# Replacements in a minibinder against an HTH domain-containing protein

The target is an HTH domain-containing protein: MKTQNDLLGVLSRHIGRERAAGAAALARELGIDTRQLRKLVSELRLEGIAVCAHPRDGYYIAETVEELEETCQFLHARSMHALTLESRLRKIPLSDLIGQLHLRT

The starting binder is: DLELARQLNRIINRAFRRFDRAEEAYAARAKQGEADEDVDELLLNILFIIEEADNLLWEYFPEEMEAILASGENAKEAAEEEEEEAQ

Co-folded model of the target and the binder:
Amino acid sequence: MKTQNDLLGVLSRHIGRERAAGAAALARELGIDTRQLRKLVSELRLEGIAVCAHPRDGYYIAETVEELEETCQFLHARSMHALTLESRLRKIPLSDLIGQLHLRT
Amino acid sequence: DLELARQLNRIINRAFRRFDRAEEAYAARAKQGEADEDVDELLLNILFIIEEADNLLWEYFPEEMEAILASGENAKEAAEEEEEEAQ
Repeated sequence: MKTQNDLLGVLSRHIGRERAAGAAALARELGIDTRQLRKLVSELRLEGIAVCAHPRDGYYIAETVEELEETCQFLHARSMHALTLESRLRKIPLSDLIGQLHLRT
Repeated sequence: DLELARQLNRIINRAFRRFDRAEEAYAARAKQGEADEDVDELLLNILFIIEEADNLLWEYFPEEMEAILASGENAKEAAEEEEEEAQ
């Protein structure tokens, strides 16, 4: 059975966007289908590994702060969109909603 | 619970397959000089959304998803969809 550590081992050869590998190629190397590959990517990200993706180039490990920032900014924008909708439905300022989340976590 | 998880899994499985086709078609166009940063961003967003839906499915139905994975159901569905498209 392949795990996220097996994928991390493969991705160690794909550091930086110029060395990105497509999902099909990574899945073939690991002997798994692409659905399972994408699940392993998700698991690595939850562990804090900077797995970045680009639709034309595939997956890679962030080599620069800029590459990491691009992935984090994308995730931040998606999260903030959802929080904005919640703040409007609750009719409270977004800053108040975020403060409530900090108290709960 | 198992039947609902199977139905949702089929939706997500098909979404990944159709996304893969769209990404391949775009990659071919991008190699011919038709790359577009707006399309890059759109595809990245769509992939993330499908992945998050899949994560939610695993969070809500972890035991059912393990059974689905073990059954080979995803591979069978992919083969059936290819056969239908060939018709």

All structures and binding outcomes here are computed predictions, not measurements.

## Round 1: alanine 35 to glutamate, aspartate 40 to glutamate

In this binder, the two glutamate replacements are predicted to boost binding. Loop residue Ala35 only rests against target Arg56, whereas Glu35 adds a salt bridge. In helix 2, Glu40 gives up the aspartate's bridge to that arginine but stays against target His54 and Pro55. The loop may be the better place for Arg56's partner charge. Both replacements carry forward.

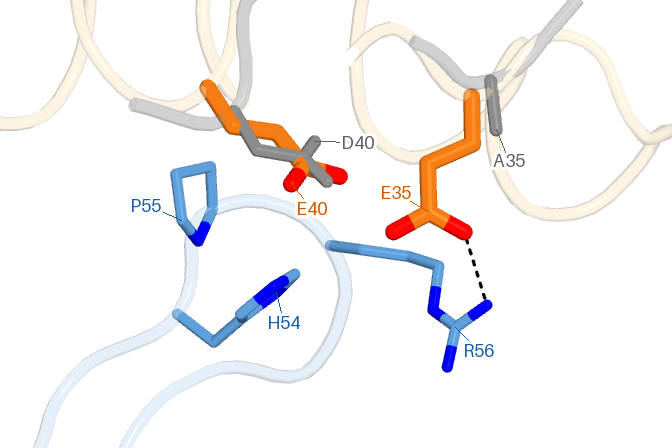
Alanine 35 and aspartate 40 to glutamate, with old side chains gray, new ones orange, and target His54, Pro55 and Arg56 blue. Dashes in these pictures mark polar contacts in a single prediction; only those that persist from model to model count as bonds in the text.

## Round 2: glutamate 40 to arginine, leucine 47 to tyrosine

By the model's reckoning, this helix 2 variant is a weaker binder than the best design so far. Arg40 pairs with target Glu70 but leaves Pro55, and Tyr47 adds a hydrogen bond to target Tyr59. Meanwhile, binder Phe19, Asp20 and Glu23 lose contacts with target Thr34 or Arg38, which may outweigh the gains. Neither replacement is kept.

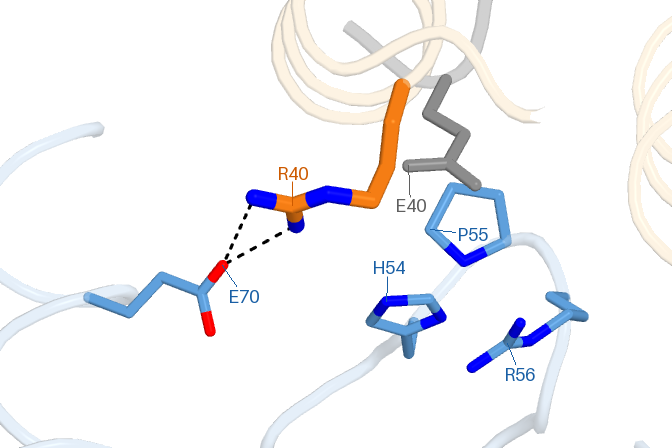
Glutamate 40 to arginine, with target His54, Pro55, Arg56 and Glu70.

## Round 3: leucine 44 to methionine, glutamate 64 to leucine

With these replacements, predicted affinity improves, and both are kept. Met44 in helix 2 lies against target Pro55 and Phe74, as leucine does, while position 64 in helix 3 has no lasting target contact in either form. Flexible methionine may fit this nonpolar patch better, but the contacts do not explain the gain.

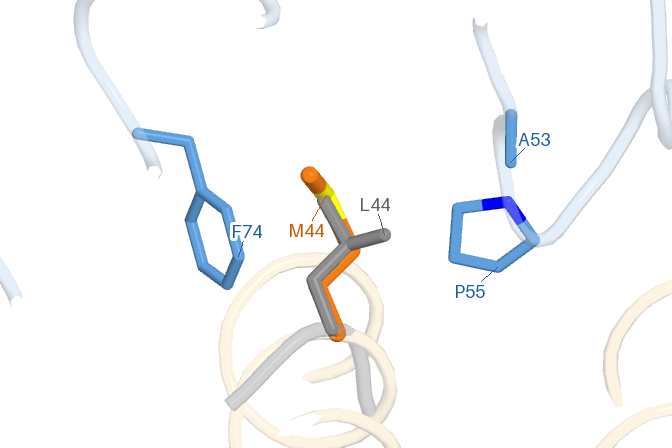
Leucine 44 to methionine, with target Ala53, Pro55 and Phe74.

## Round 4: isoleucine 12 to tryptophan, asparagine 55 to tyrosine

In this binder, the two aromatic replacements reduce predicted binding and are dropped. Ile12 in helix 1 sits against target Arg35, which the bulkier tryptophan only grazes. Tyr55 in helix 2 loses the asparagine's faint contact with target Ser42. Larger side chains here yield less contact, perhaps because their shapes fit poorly.

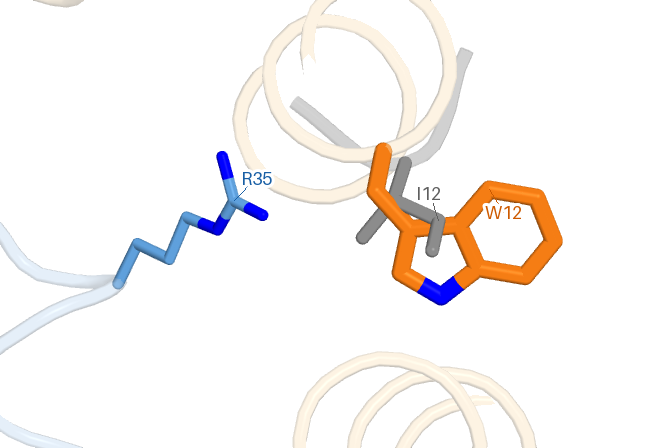
Isoleucine 12 to tryptophan, with target Arg35.

## Round 5: asparagine 9 to glutamate, glutamate 23 to tryptophan

This helix 1 variant is modelled as a weaker binder than the best design so far and is set aside. Glu9 turns a hydrogen bond with target Arg35 into a salt bridge. Trp23 lies against target His54 and Pro55 but forfeits the glutamate's bridge to Arg38. Binder Ile12 and Phe19 also lose their packing against these arginines, so the cost may be spread along the helix.

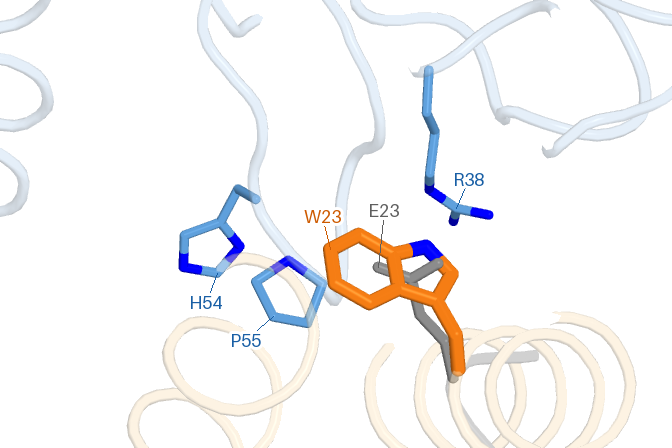
Glutamate 23 to tryptophan, with target Arg38, His54 and Pro55.

## Round 6: isoleucine 12 to arginine, glutamate 51 to histidine

Predicted affinity falls sharply with this pair, which is discarded. Beforehand, Ile12 rests on target Arg35, and Glu51 in helix 2 brushes target Arg38 and Tyr59. The variant cannot be placed reliably, so its contacts are unknown. Repulsion between binder Arg12 and target Arg35 is one plausible cause.

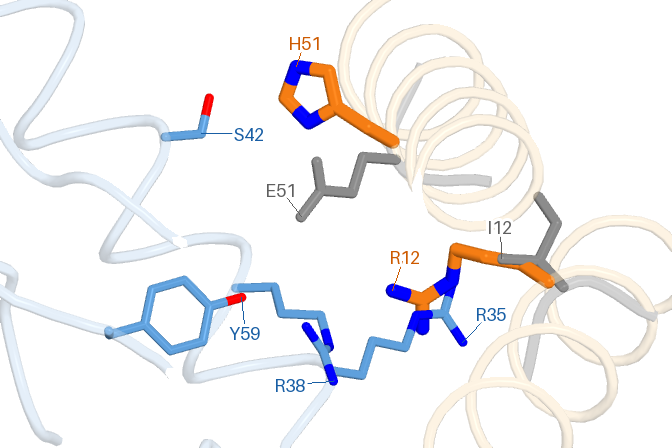
Isoleucine 12 to arginine and glutamate 51 to histidine, overlaid on the earlier pose with target Arg35, Arg38, Ser42 and Tyr59.

## Round 7: methionine 44 to arginine, phenylalanine 48 to serine

In this binder, these polar replacements leave predicted binding about the same and are not adopted. Arg44 still lies against target Pro55 and Phe74 and adds a salt bridge to Glu70. Ser48, also in helix 2, loses target Leu75, keeps Phe74 and hydrogen bonds to Arg78, which now also pairs with binder Glu52. New polar contacts may offset lost nonpolar surface.

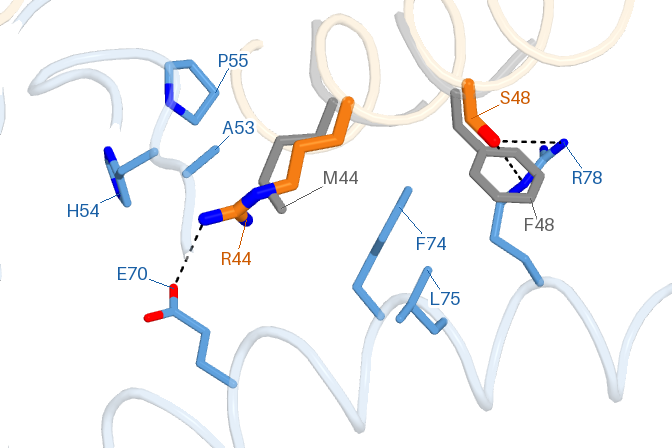
Methionine 44 to arginine and phenylalanine 48 to serine, with target Pro55, Glu70, Phe74, Leu75 and Arg78.

## Round 8: glutamate 23 to phenylalanine, tryptophan 58 to aspartate

By the model's reckoning, this variant binds far more weakly than the best design so far, which stands. The replacements remove the carboxylate that pairs with target Arg38 and the helix 2 indole that rests on target Lys39. No dependable binding arrangement emerges, and either loss could be responsible.

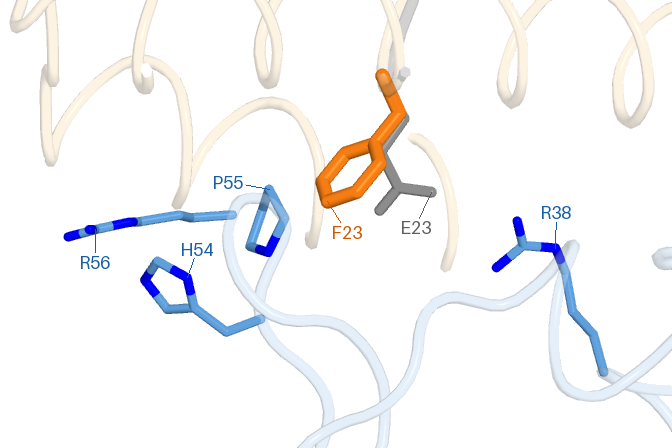
Glutamate 23 to phenylalanine, overlaid on the earlier pose with target Arg38, His54, Pro55 and Arg56.

## Round 9: phenylalanine 16 to histidine, phenylalanine 19 to asparagine

Computed affinity is roughly retained with these helix 1 replacements, and the design stays as it is. His16 preserves packing against target Arg35 and Arg38 and adds a hydrogen bond to the latter. Asn19 only skims Arg38, where phenylalanine makes fuller contact, suggesting that a ring at 19 is dispensable.

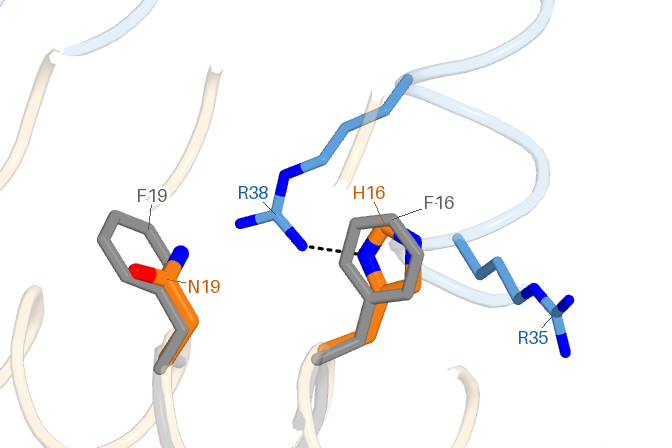
Phenylalanine 16 to histidine and phenylalanine 19 to asparagine, with target Arg35 and Arg38.

## Round 10: phenylalanine 19 to lysine, aspartate 20 to glutamate

In this binder, the pair is expected to reduce binding greatly and is rejected. Asp20 in helix 1 hydrogen bonds to target Thr34 and pairs with Arg38. The variant sits differently, with Glu20 finding no stable partner and Lys19 meeting target His76. A positive charge near Arg38, an overlong acid, or both may disfavor the original placement.

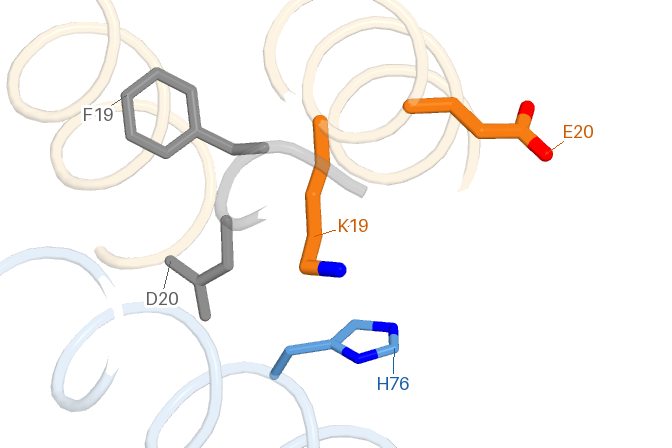
Phenylalanine 19 to lysine and aspartate 20 to glutamate, with target His76 and the old binder overlaid on the new pose.

## Round 11: glutamate 23 to aspartate, phenylalanine 48 to histidine

This variant is modelled as a much weaker binder than the best design so far and is dropped. Asp23 hydrogen bonds to the backbone of target Arg56 instead of engaging Arg38 and Pro55. His48 keeps target Arg78 but loses Phe74 and Leu75. Side-chain reach may matter at 23, though the two effects cannot be separated.

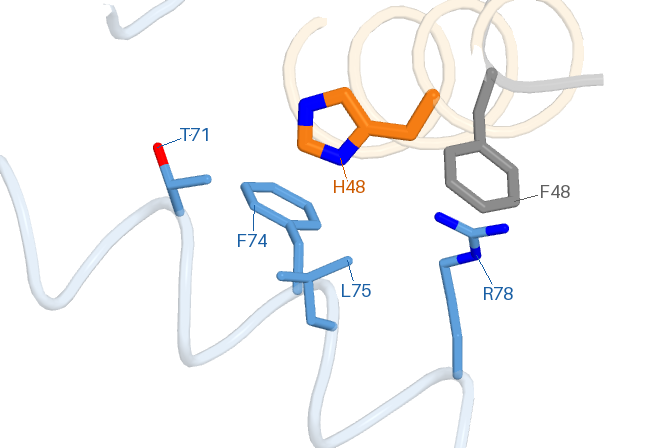
Phenylalanine 48 to histidine, with target Thr71, Phe74, Leu75 and Arg78.

## Round 12: leucine 43 to arginine, methionine 44 to tryptophan

Predicted affinity is greatly diminished by these helix 2 replacements, and neither is kept. Both original residues lie against target Pro55, with Met44 also reaching target Phe74. The variant has no trustworthy placement, possibly because this patch cannot accommodate added charge and bulk together.

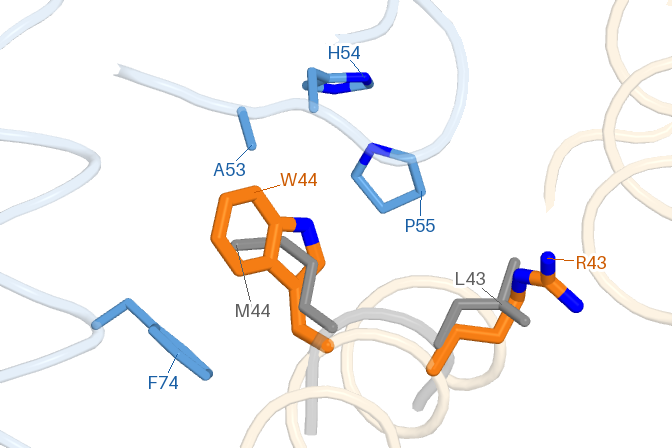
Leucine 43 to arginine and methionine 44 to tryptophan, with target Ala53, His54, Pro55 and Phe74.

## Round 13: glutamate 35 to lysine, methionine 44 to leucine

In this binder, the two replacements lower predicted binding and are discarded. Lys35 puts a positive charge beside target Arg56 in place of a salt bridge, although binder Glu40 takes up the pairing. Leu44 touches the same target residues as methionine, so the charge reversal seems the likelier cause.

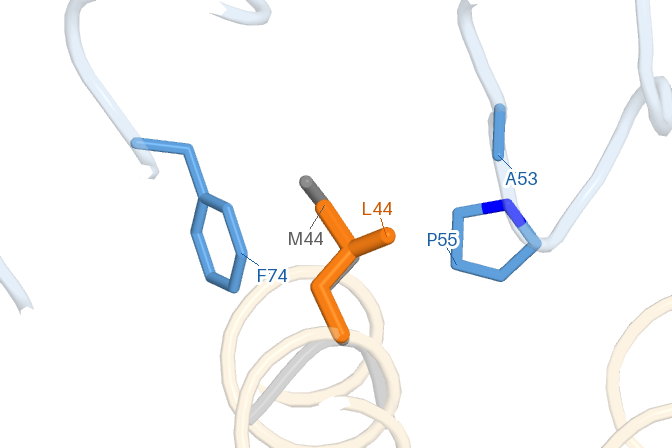
Methionine 44 to leucine, with target Ala53, Pro55 and Phe74.

## Round 14: phenylalanine 16 to tyrosine, aspartate 20 to threonine

By the model's reckoning, this variant is a far weaker binder, and the best design so far stands. Tyr16 preserves the ring's contacts with target Arg35 and Arg38. Neutral Thr20 offers target Arg38 a hydrogen bond in place of a salt bridge and loses Thr34, which points to the missing carboxylate.

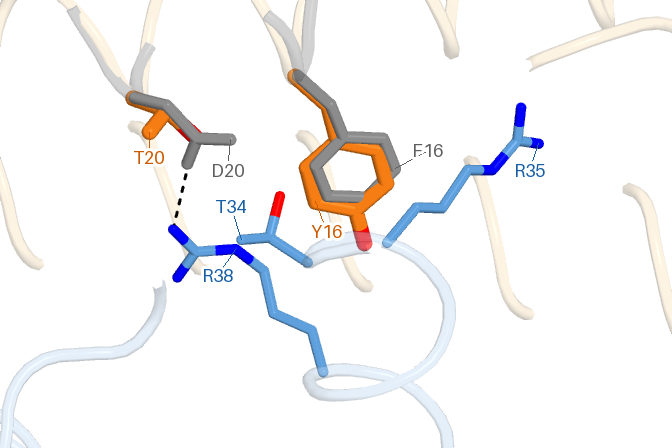
Phenylalanine 16 to tyrosine and aspartate 20 to threonine, with target Thr34, Arg35 and Arg38.

## Round 15: phenylalanine 48 to alanine, isoleucine 49 to glycine

Computed affinity improves with these smaller helix 2 residues, and both carry forward. Ala48 loses target Leu75 but keeps Phe74 and Arg78, and Gly49 brushes Arg78, where isoleucine has no lasting contact. Binder Asn45 shifts its packing from target Arg78 to Phe74, while binder Glu52 gains a salt bridge to Arg78. Removing bulk may let these neighbors engage.

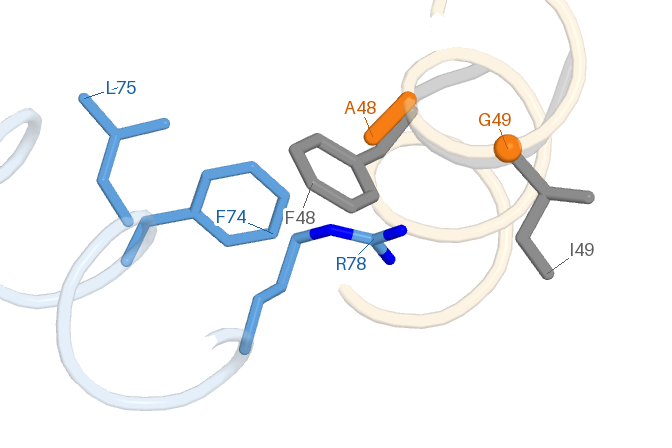
Phenylalanine 48 to alanine and isoleucine 49 to glycine, with target Phe74, Leu75 and Arg78.

## Round 16: phenylalanine 16 to tyrosine, glutamate 51 to methionine

In this binder, the pair is predicted to strengthen binding and is kept. Tyr16 again lies against target Arg35 and Arg38. Met51 settles against Arg38, which glutamate only grazes, while binder Phe19 loses that contact. Methionine may suit the hydrocarbon stretch of the arginine side chain. The tolerance of Tyr16 here further implicates Thr20 in round 14.

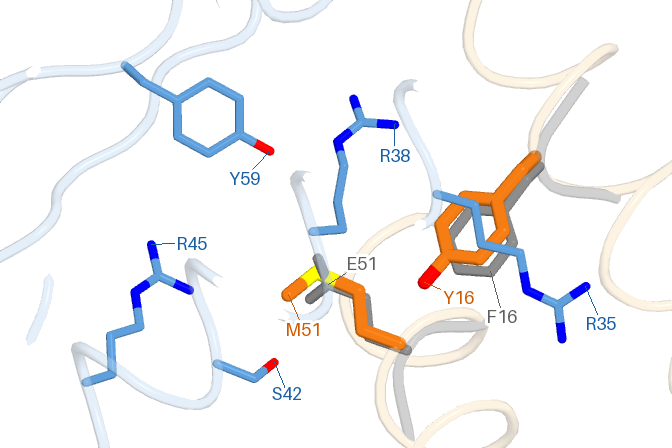
Phenylalanine 16 to tyrosine and glutamate 51 to methionine, with target Arg35, Arg38 and Tyr59.

## Round 17: asparagine 9 to histidine, glutamate 23 to glycine

This variant is expected to bind far more weakly than the best design so far and is rejected. His9 preserves the asparagine's hydrogen bonding to target Arg35. Gly23 loses the salt bridge to target Arg38, scarcely reaches Pro55 and may loosen helix 1, making it the likelier cause.

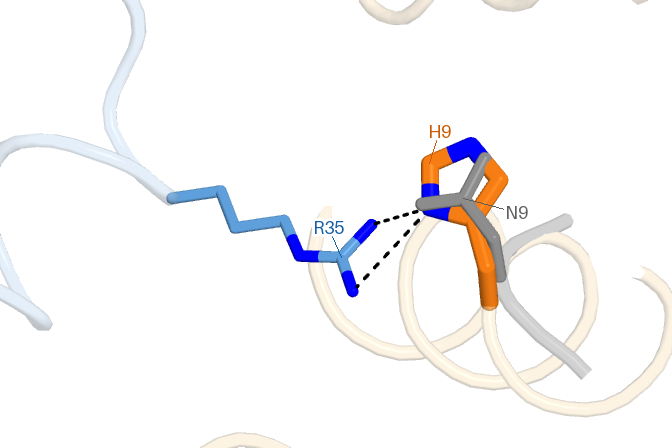
Asparagine 9 to histidine, with target Arg35.

## Round 18: aspartate 20 to lysine, glutamate 35 to aspartate

Predicted affinity drops steeply with these replacements, and neither is adopted. The original acids pair with target Arg38 and Arg56, respectively, while the variant's placement is too uncertain to assign contacts. Lys20 probably repels Arg38, and the shorter Asp35 may reach Arg56 less easily.

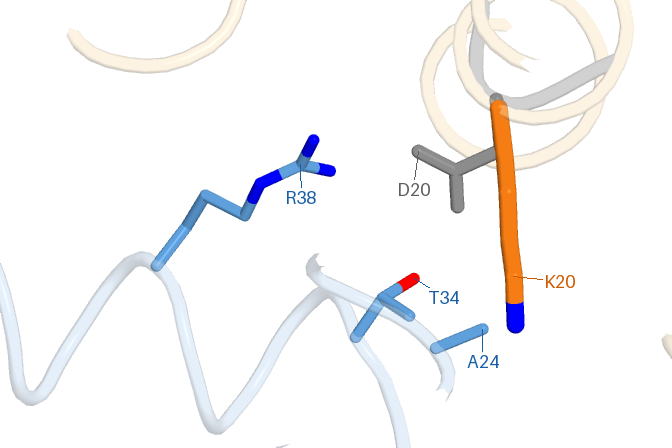
Aspartate 20 to lysine, overlaid on the earlier pose with target Ala24, Thr34 and Arg38.

## What this target wants from a binder

The best design overall combines the replacements of rounds 1, 3, 15 and 16 and is predicted to bind far better than the starting binder, with a confidently modelled interface.

Its sequence is: DLELARQLNRIINRAYRRFDRAEEAYAARAKQGEEDEDVEELLMNILAGIMEADNLLWEYFPELMEAILASGENAKEAAEEEEEEAQ

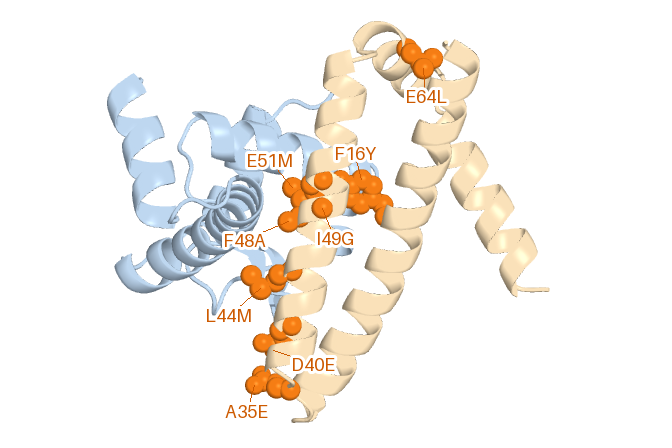
The final complex, with the target pale blue, the binder pale orange and side chains that differ from the start as orange spheres.

The predictions favor acids placed to meet the target's arginines: binder Asp20 and Glu23 at Arg38, Glu35 at Arg56, Glu52 at Arg78 and Asp54 at Arg35. Positions 20 and 23 appear the most demanding. Every variant altering either fares worse, even with charge conserved, though each also carries a second replacement.

Around these charges, the predictions favor close packing. Binder Ile12, a ring at 16, Leu47 and Met51 lie against target Arg35 or Arg38, while binder Asn9 hydrogen bonds to Arg35. Binder Leu43 and Met44 cover the target's Pro55 and Phe74 patch, and binder Trp58 rests on target Lys39. Near target Arg78, small residues at 48 and 49 are favored as a pair.

The predictions argue against positive charges at binder positions 12, 19, 20 and 35, which face target arginines, against tryptophan at 12, and against combined charge and bulk at 43 and 44. They also disfavor gaining new contacts at the expense of the salt bridges to target Arg38.